# Designing a minibinder for proteasome assembly chaperone 4

The target is proteasome assembly chaperone 4 from Culicinae, or possibly one domain of it: MATLLPSNFSSHLCSVEVCDVQYNMRILKMKDSVFIYIGENKAENFDEMAMALPTETSEICSTTIMGEVVGCGSEDLAQKLARKLKKQVYLSANVPNDRIVRPSIERKLFEEINNNRECF

The starting design is a 93-residue minibinder: GKSTTEYESGDVYIRVEKERLPDGTEKFIISLYVRRDPDDPDEFFLLLSLTILINRDEKTITATLEPNADASNAPVSASALDIFFELVAELIN

A model of the two together, with the target as the first chain:
Amino acid sequence: MATLLPSNFSSHLCSVEVCDVQYNMRILKMKDSVFIYIGENKAENFDEMAMALPTETSEICSTTIMGEVVGCGSEDLAQKLARKLKKQVYLSANVPNDRIVRPSIERKLFEEINNNRECF
Amino acid sequence: GKSTTEYESGDVYIRVEKERLPDGTEKFIISLYVRRDPDDPDEFFLLLSLTILINRDEKTITATLEPNADASNAPVSASALDIFFELVAELIN
Repeated sequence: MATLLPSNFSSHLCSVEVCDVQYNMRILKMKDSVFIYIGENKAENFDEMAMALPTETSEICSTTIMGEVVGCGSEDLAQKLARKLKKQVYLSANVPNDRIVRPSIERKLFEEINNNRECF
Repeated sequence: GKSTTEYESGDVYIRVEKERLPDGTEKFIISLYVRRDPDDPDEFFLLLSLTILINRDEKTITATLEPNADASNAPVSASALDIFFELVAELIN
């Protein structure tokens, strides 16, 4: 058998409905990183993106790559995701800054990770 | 050598640039463009690019995703990211 590189790129789609609005979560798994996009089904935008990665000391380094630096929900969530997944995360979470919607979307995303870890 | 492949479907345009570097590393740059202004059918804006470096001898793959900050507020159709993700998986797998 020829030497093969591990194939670790795959895509995954899931969704959640909150207050009668459908949000899609689109995941591109890469070898040592993952890109997660979240947007409203009928009005998907590309407004922000953050990156986070774990360090050797278990601290998370993160930065906002695009969008508002202060109050960027994508950076906060990217930190949580990098901590959970123990890998580099690019996150574009284009969702309302709403105290009901955002926690619901985050909950569904973590449920998806727990149930389908191989997709991340 | 170098090669470039282009894919276009509706409001989505994807450019794939492949280059073999002197150390044998394969470099892919996959750029996703979207049509921002429906009234200007020739105007595609870069939304994001993905650079993938594959070294088969060292069995390493690295990926760097870069958004275009100037494309903020660009609408992203449901199919644009699906097309982009499927293409990336086909190219690398």

Every structure and every change in binding here is predicted, not measured.

1. Problem: For binding to the target, is the binder edit A63V an upgrade or a downgrade? Solution: A predicted upgrade. On strand 5, A63 only grazes the target's M30, S33 and Y90, while valine settles against F9 and M30. Filling this hydrophobic space probably outweighs the binder's N93 losing its packing on F9. The edit is kept.

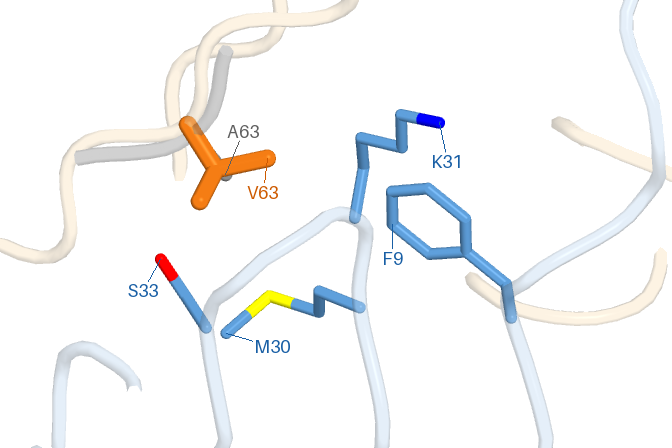
A63V beside the target's F9, M30, K31 and S33, with the old side chain gray, the new one orange and target residues blue. Each close-up shows one of several predicted models, with close polar atoms joined by dashes; only those that persist from model to model count as bonds in the text.

2. Problem: Does F85M leave the binder's affinity intact? Solution: No, predicted affinity drops sharply. F85, on helix 1, rests against the target's S11, R26, I27, L28 and F35. With methionine, no reliable bound structure emerges. A flexible chain seems a poor substitute for the broad, rigid ring.

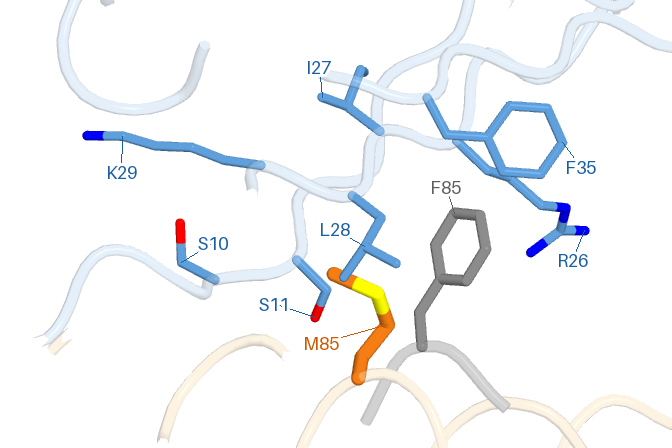
F85M overlaid on the earlier design's pose, near the target's S11, R26, I27, L28 and F35.

3. Problem: Is L65Q harmful or helpful? Solution: Very harmful, the prediction says. L65, on strand 5, nestles against the target's F35, M49 and Y90 and makes a backbone hydrogen bond to Y90. The candidate cannot be placed with confidence, perhaps because a polar amide is costly to bury among these greasy side chains.

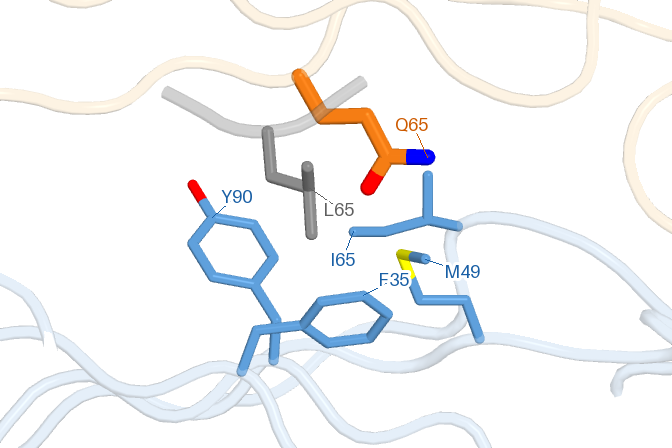
L65Q overlaid on the earlier design's pose, with the target's F35, M49, I65 and Y90.

4. Problem: True or false: the S72K candidate and the best design so far bind about equally? Solution: False; the candidate is predicted to bind better. The loop serine merely brushes the target's F46, D47 and M66, whereas the longer lysine lies against D47. A positive charge near that acid may help, though no salt bridge to it appears. S72K joins A63V.

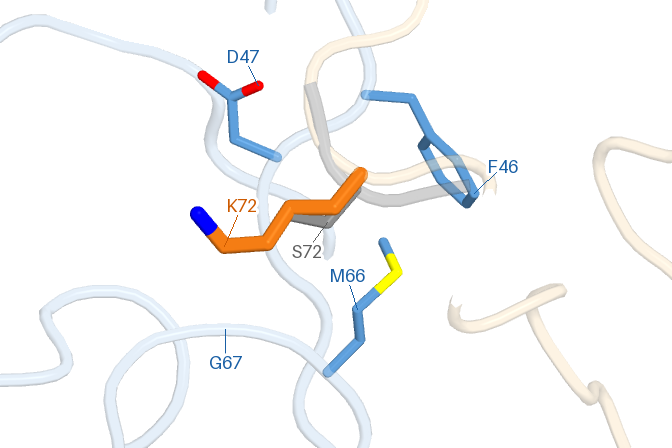
S72K with the target's F46, D47, M66 and G67.

5. Problem: If we make A74L, do we lose affinity? Solution: No, computed affinity is about the same. In the loop, A74 forms a backbone-to-backbone hydrogen bond with the target's F46. Leucine loses that bond and only skims N45 and F46, and the binder's V76 comes off the target's E44. These losses seem tolerable, but with no gain, alanine stays.

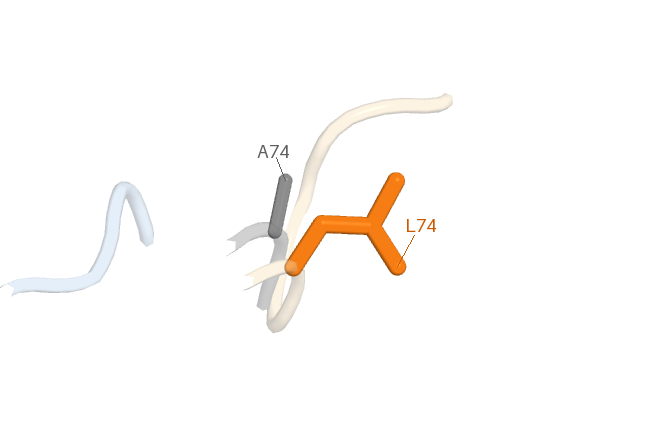
A74L, with no target residue close enough to draw.

6. Problem: Does A71M bring stronger binding than the best design so far? Solution: No, modelled binding weakens greatly. A71 is a loop residue in faint contact with the target's F46. Methionine leaves the complex with no dependable arrangement, so there may be too little room here for a long side chain.

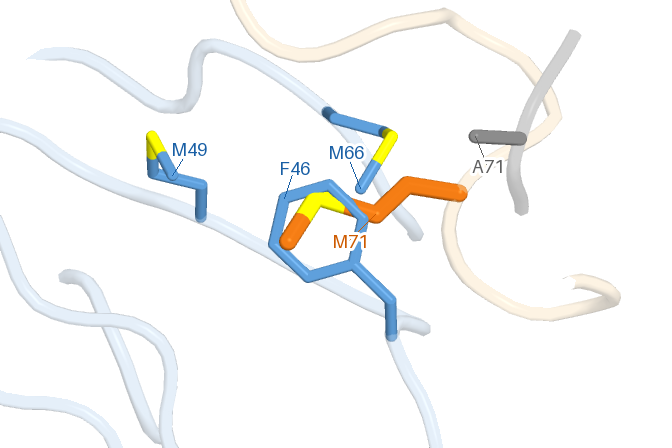
A71M overlaid on the earlier design's pose, near the target's F46, M49 and M66.

7. Problem: Is A78W an upgrade or a downgrade for binding? Solution: A large predicted downgrade. This loop position keeps its backbone hydrogen bond to the target's R26, but the big ring adds no contact of its own. Elsewhere, the binder's V88 picks up the target's L28, while N93 loses its hydrogen bond to S7. The bulk may shift how the neighboring helix sits.

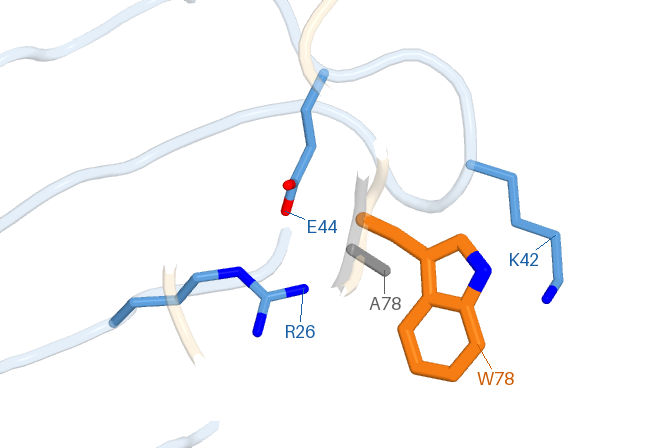
A78W with the target's R26, K42 and E44.

8. Problem: Does affinity survive F85L intact? Solution: No, it is expected to fall steeply. Leucine still reaches the target's R26, L28 and F35, but misses S11 and I27. The binder's V63, V88 and A89 gain contacts, while L48, L50 and A89 lose their hold on the target's F35, M30 and F9, respectively. Together with F85M, this suggests that hydrophobicity is not enough and the ring's shape matters.

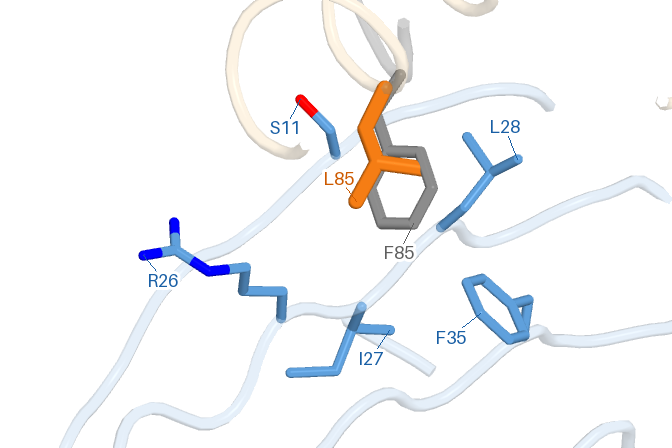
F85L among the target's S11, R26, I27, L28 and F35.

9. Problem: Does R56N harm or help? Solution: It appears to do great harm to predicted binding. Neither arginine nor asparagine holds a lasting target contact from this loop, and the only contact lost is between the binder's V76 and the target's E44. A74L loses that too at no evident cost, so the contacts do not explain this result.

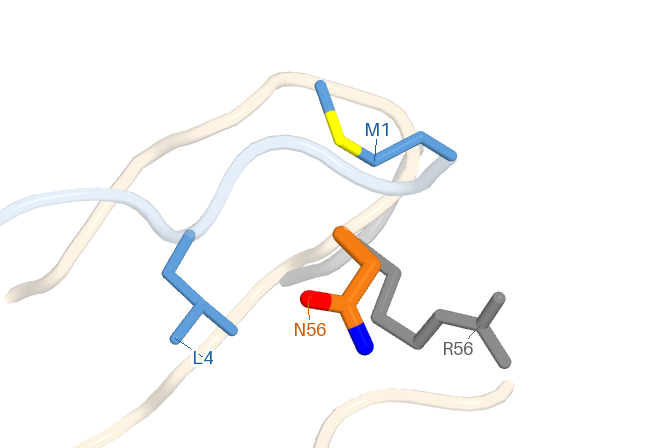
R56N with the target's M1 and L4.

10. Problem: The claim is that the L81I candidate binds about as well as the best design so far. True or false? Solution: False; it is predicted to bind far worse. Both side chains lean from helix 1 onto the target's R26 and Y37. However, the binder's L50 loses the target's M30, and F85 loses S11. Isoleucine branches closer to the backbone, which may nudge the helix and loosen packing elsewhere.

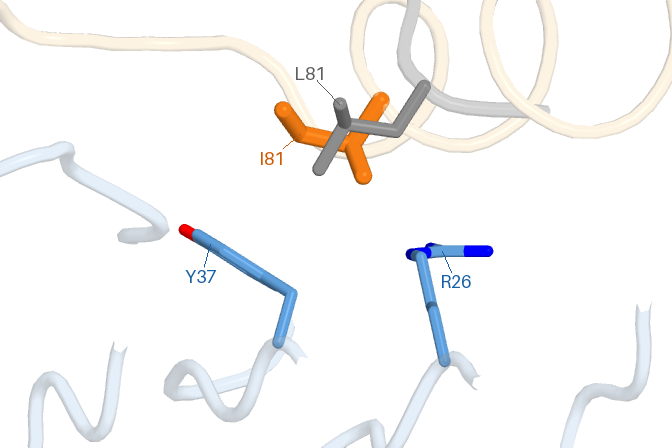
L81I with the target's R26 and Y37.

11. Problem: Do we lose affinity by making A89Y? Solution: Yes, computed affinity falls a long way. Like alanine, tyrosine at this helix 1 position packs only against the target's F9. The binder's V63 gains contact with F9 and K72 forms a salt bridge with the target's E68, so the contacts offer no clear cause. The ring may simply be too large.

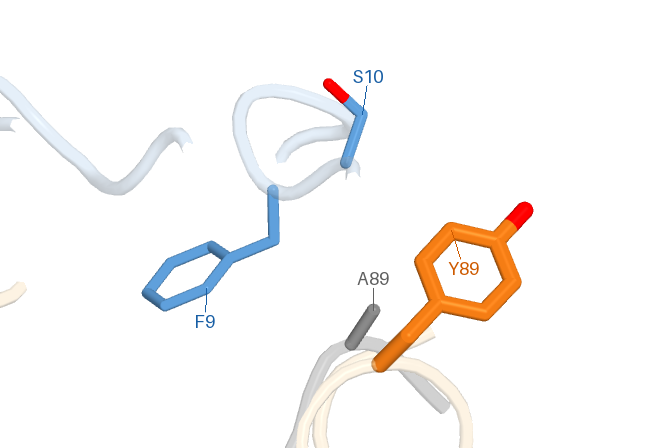
A89Y beside the target's F9 and S10.

12. Problem: Does A78L give stronger binding than the best design so far? Solution: No, binding is predicted to be much weaker. Leucine preserves the backbone hydrogen bond to the target's R26 and adds packing against E44, but a greasy side chain is a poor partner for an acid. With tryptophan also faring badly, this position seems to dislike hydrophobic bulk.

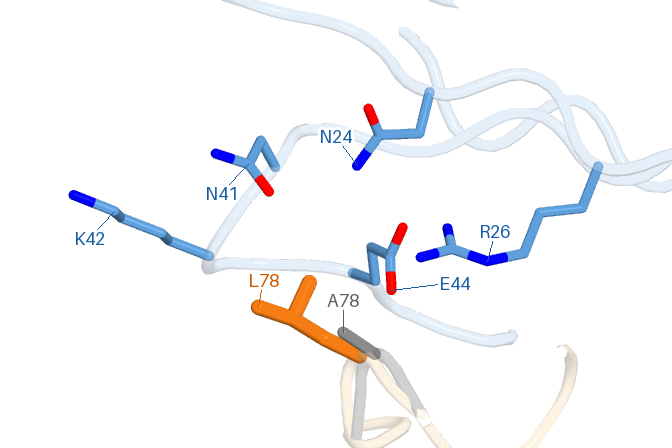
A78L with the target's N24, R26, N41, K42 and E44.

13. Problem: Is the N68V candidate an upgrade or a downgrade? Solution: A severe downgrade in modelled binding. N68 has only glancing contact with the target's M66, yet valine yields no trustworthy bound structure. Asparagine often supports turns that valine fits poorly, so the damage may be to the shape of the binder's loop.

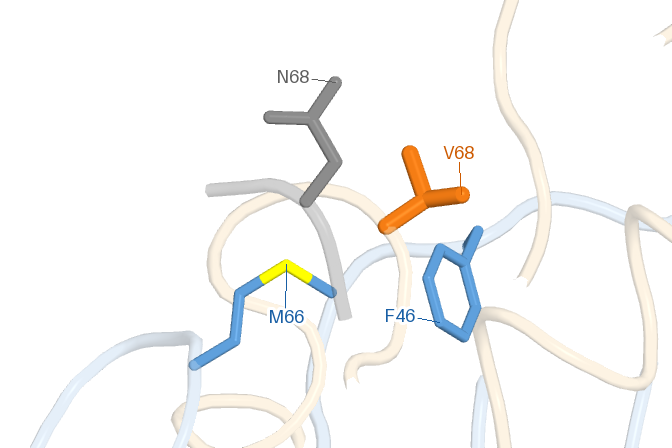
N68V overlaid on the earlier design's pose, near the target's F46 and M66.

14. Problem: Does A89I leave affinity intact? Solution: No, predicted affinity actually rises. Alanine packs only on the target's F9, while isoleucine reaches F9, S10, S11 and L28. A compact, branched side chain apparently fills a space that tyrosine's long, flat ring cannot use. The edit is carried forward with A63V and S72K.

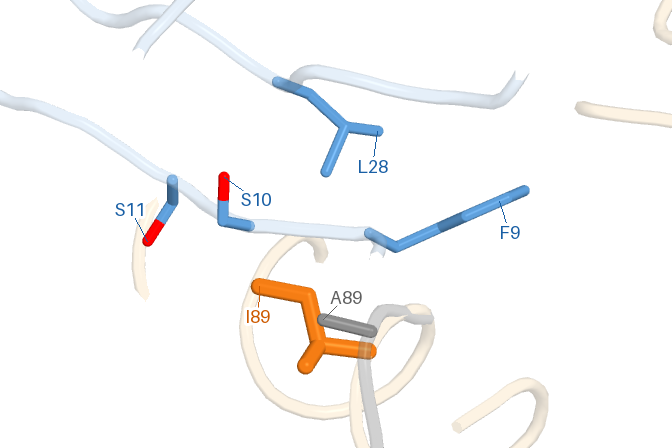
A89I among the target's F9, S10, S11 and L28.

15. Problem: Is A74Q harmful or helpful? Solution: Neither, going by the prediction. Glutamine retains the backbone hydrogen bond with the target's F46. The binder's K72 gains a salt bridge to the target's E68, while A78 loses its hydrogen bond to R26. As with leucine, the side chain seems to matter little here, and alanine remains.

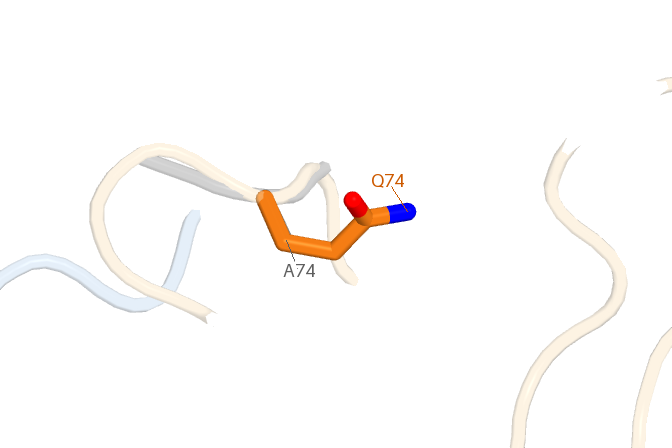
A74Q, with no target residue near enough to be shown.

16. Problem: True or false: the D82E candidate and the best design so far bind about equally? Solution: False; the candidate is expected to bind far worse. D82, on helix 1, forms a salt bridge with the target's R26. Glutamate has the same charge, yet no convincing complex emerges. Its extra carbon may spoil the geometry of the pairing.

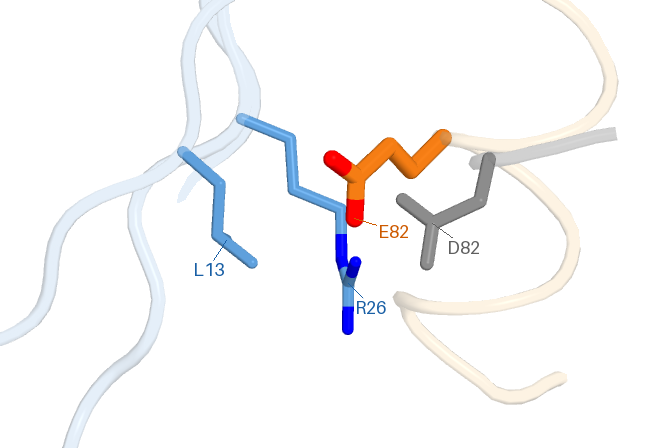
D82E overlaid on the earlier design's pose, with the target's L13 and R26.

17. Problem: If we make R56H, do we lose affinity? Solution: No, predicted affinity holds about steady. Arginine just brushes the target's L5, and histidine just brushes A2. Such marginal contacts fit a neutral result, though they leave the earlier drop with asparagine unexplained. Arginine stays.

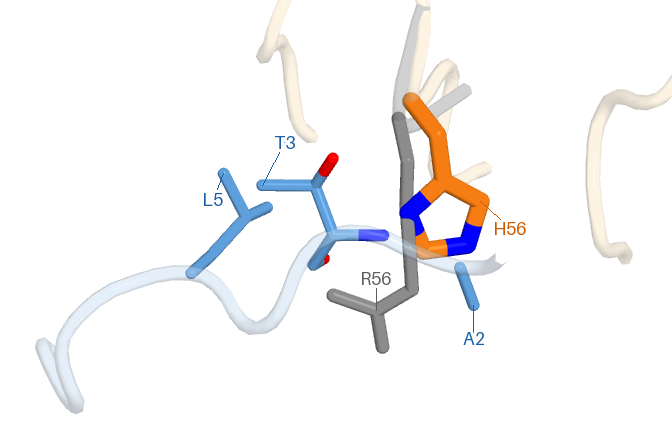
R56H with the target's A2, T3 and L5.

The best design overall carries A63V, S72K and A89I. It has a confidently modelled interface and is predicted to bind far better than the start.

Its sequence is: GKSTTEYESGDVYIRVEKERLPDGTEKFIISLYVRRDPDDPDEFFLLLSLTILINRDEKTITVTLEPNADAKNAPVSASALDIFFELVIELIN

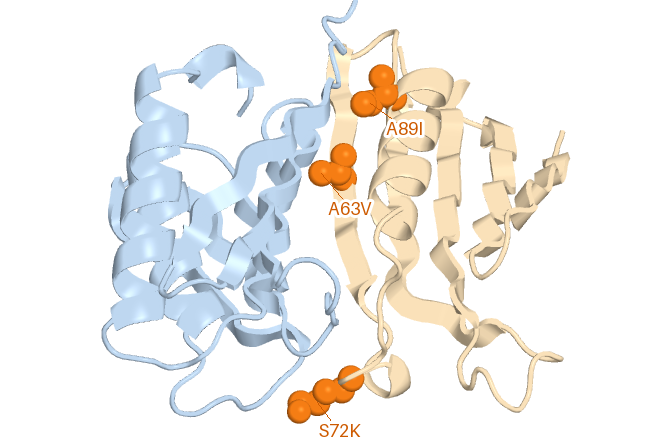
The final complex, with the target pale blue, the binder pale orange and the side chains that differ from the start as orange spheres.

So what does this target want? The predictions favor well-fitted hydrophobic side chains over its F9, L28, M30, F35, F46 and M49. On the binder, that means the aromatic F85, leucines at 65 and 81, and compact, branched residues at 63 and 89. The binder's L47, L48, L50, I52, I61, P67, V88 and I92 also pack against this surface, though none was edited.

Among polar contacts, the predictions favor aspartate at binder position 82 to pair with the target's R26, and lysine at 72 beside the target's D47. The binder's N73, A74 and V76 add backbone hydrogen bonds to the target's F46 and E44, with position 74 tolerating both substitutions tried.

The predictions argue against hydrophobic bulk at binder positions 71 and 78, tyrosine at 89, glutamine at 65, valine at 68 and asparagine at 56. They also warn against assuming that similar residues are interchangeable: F85L, L81I and D82E each carry a large computed cost.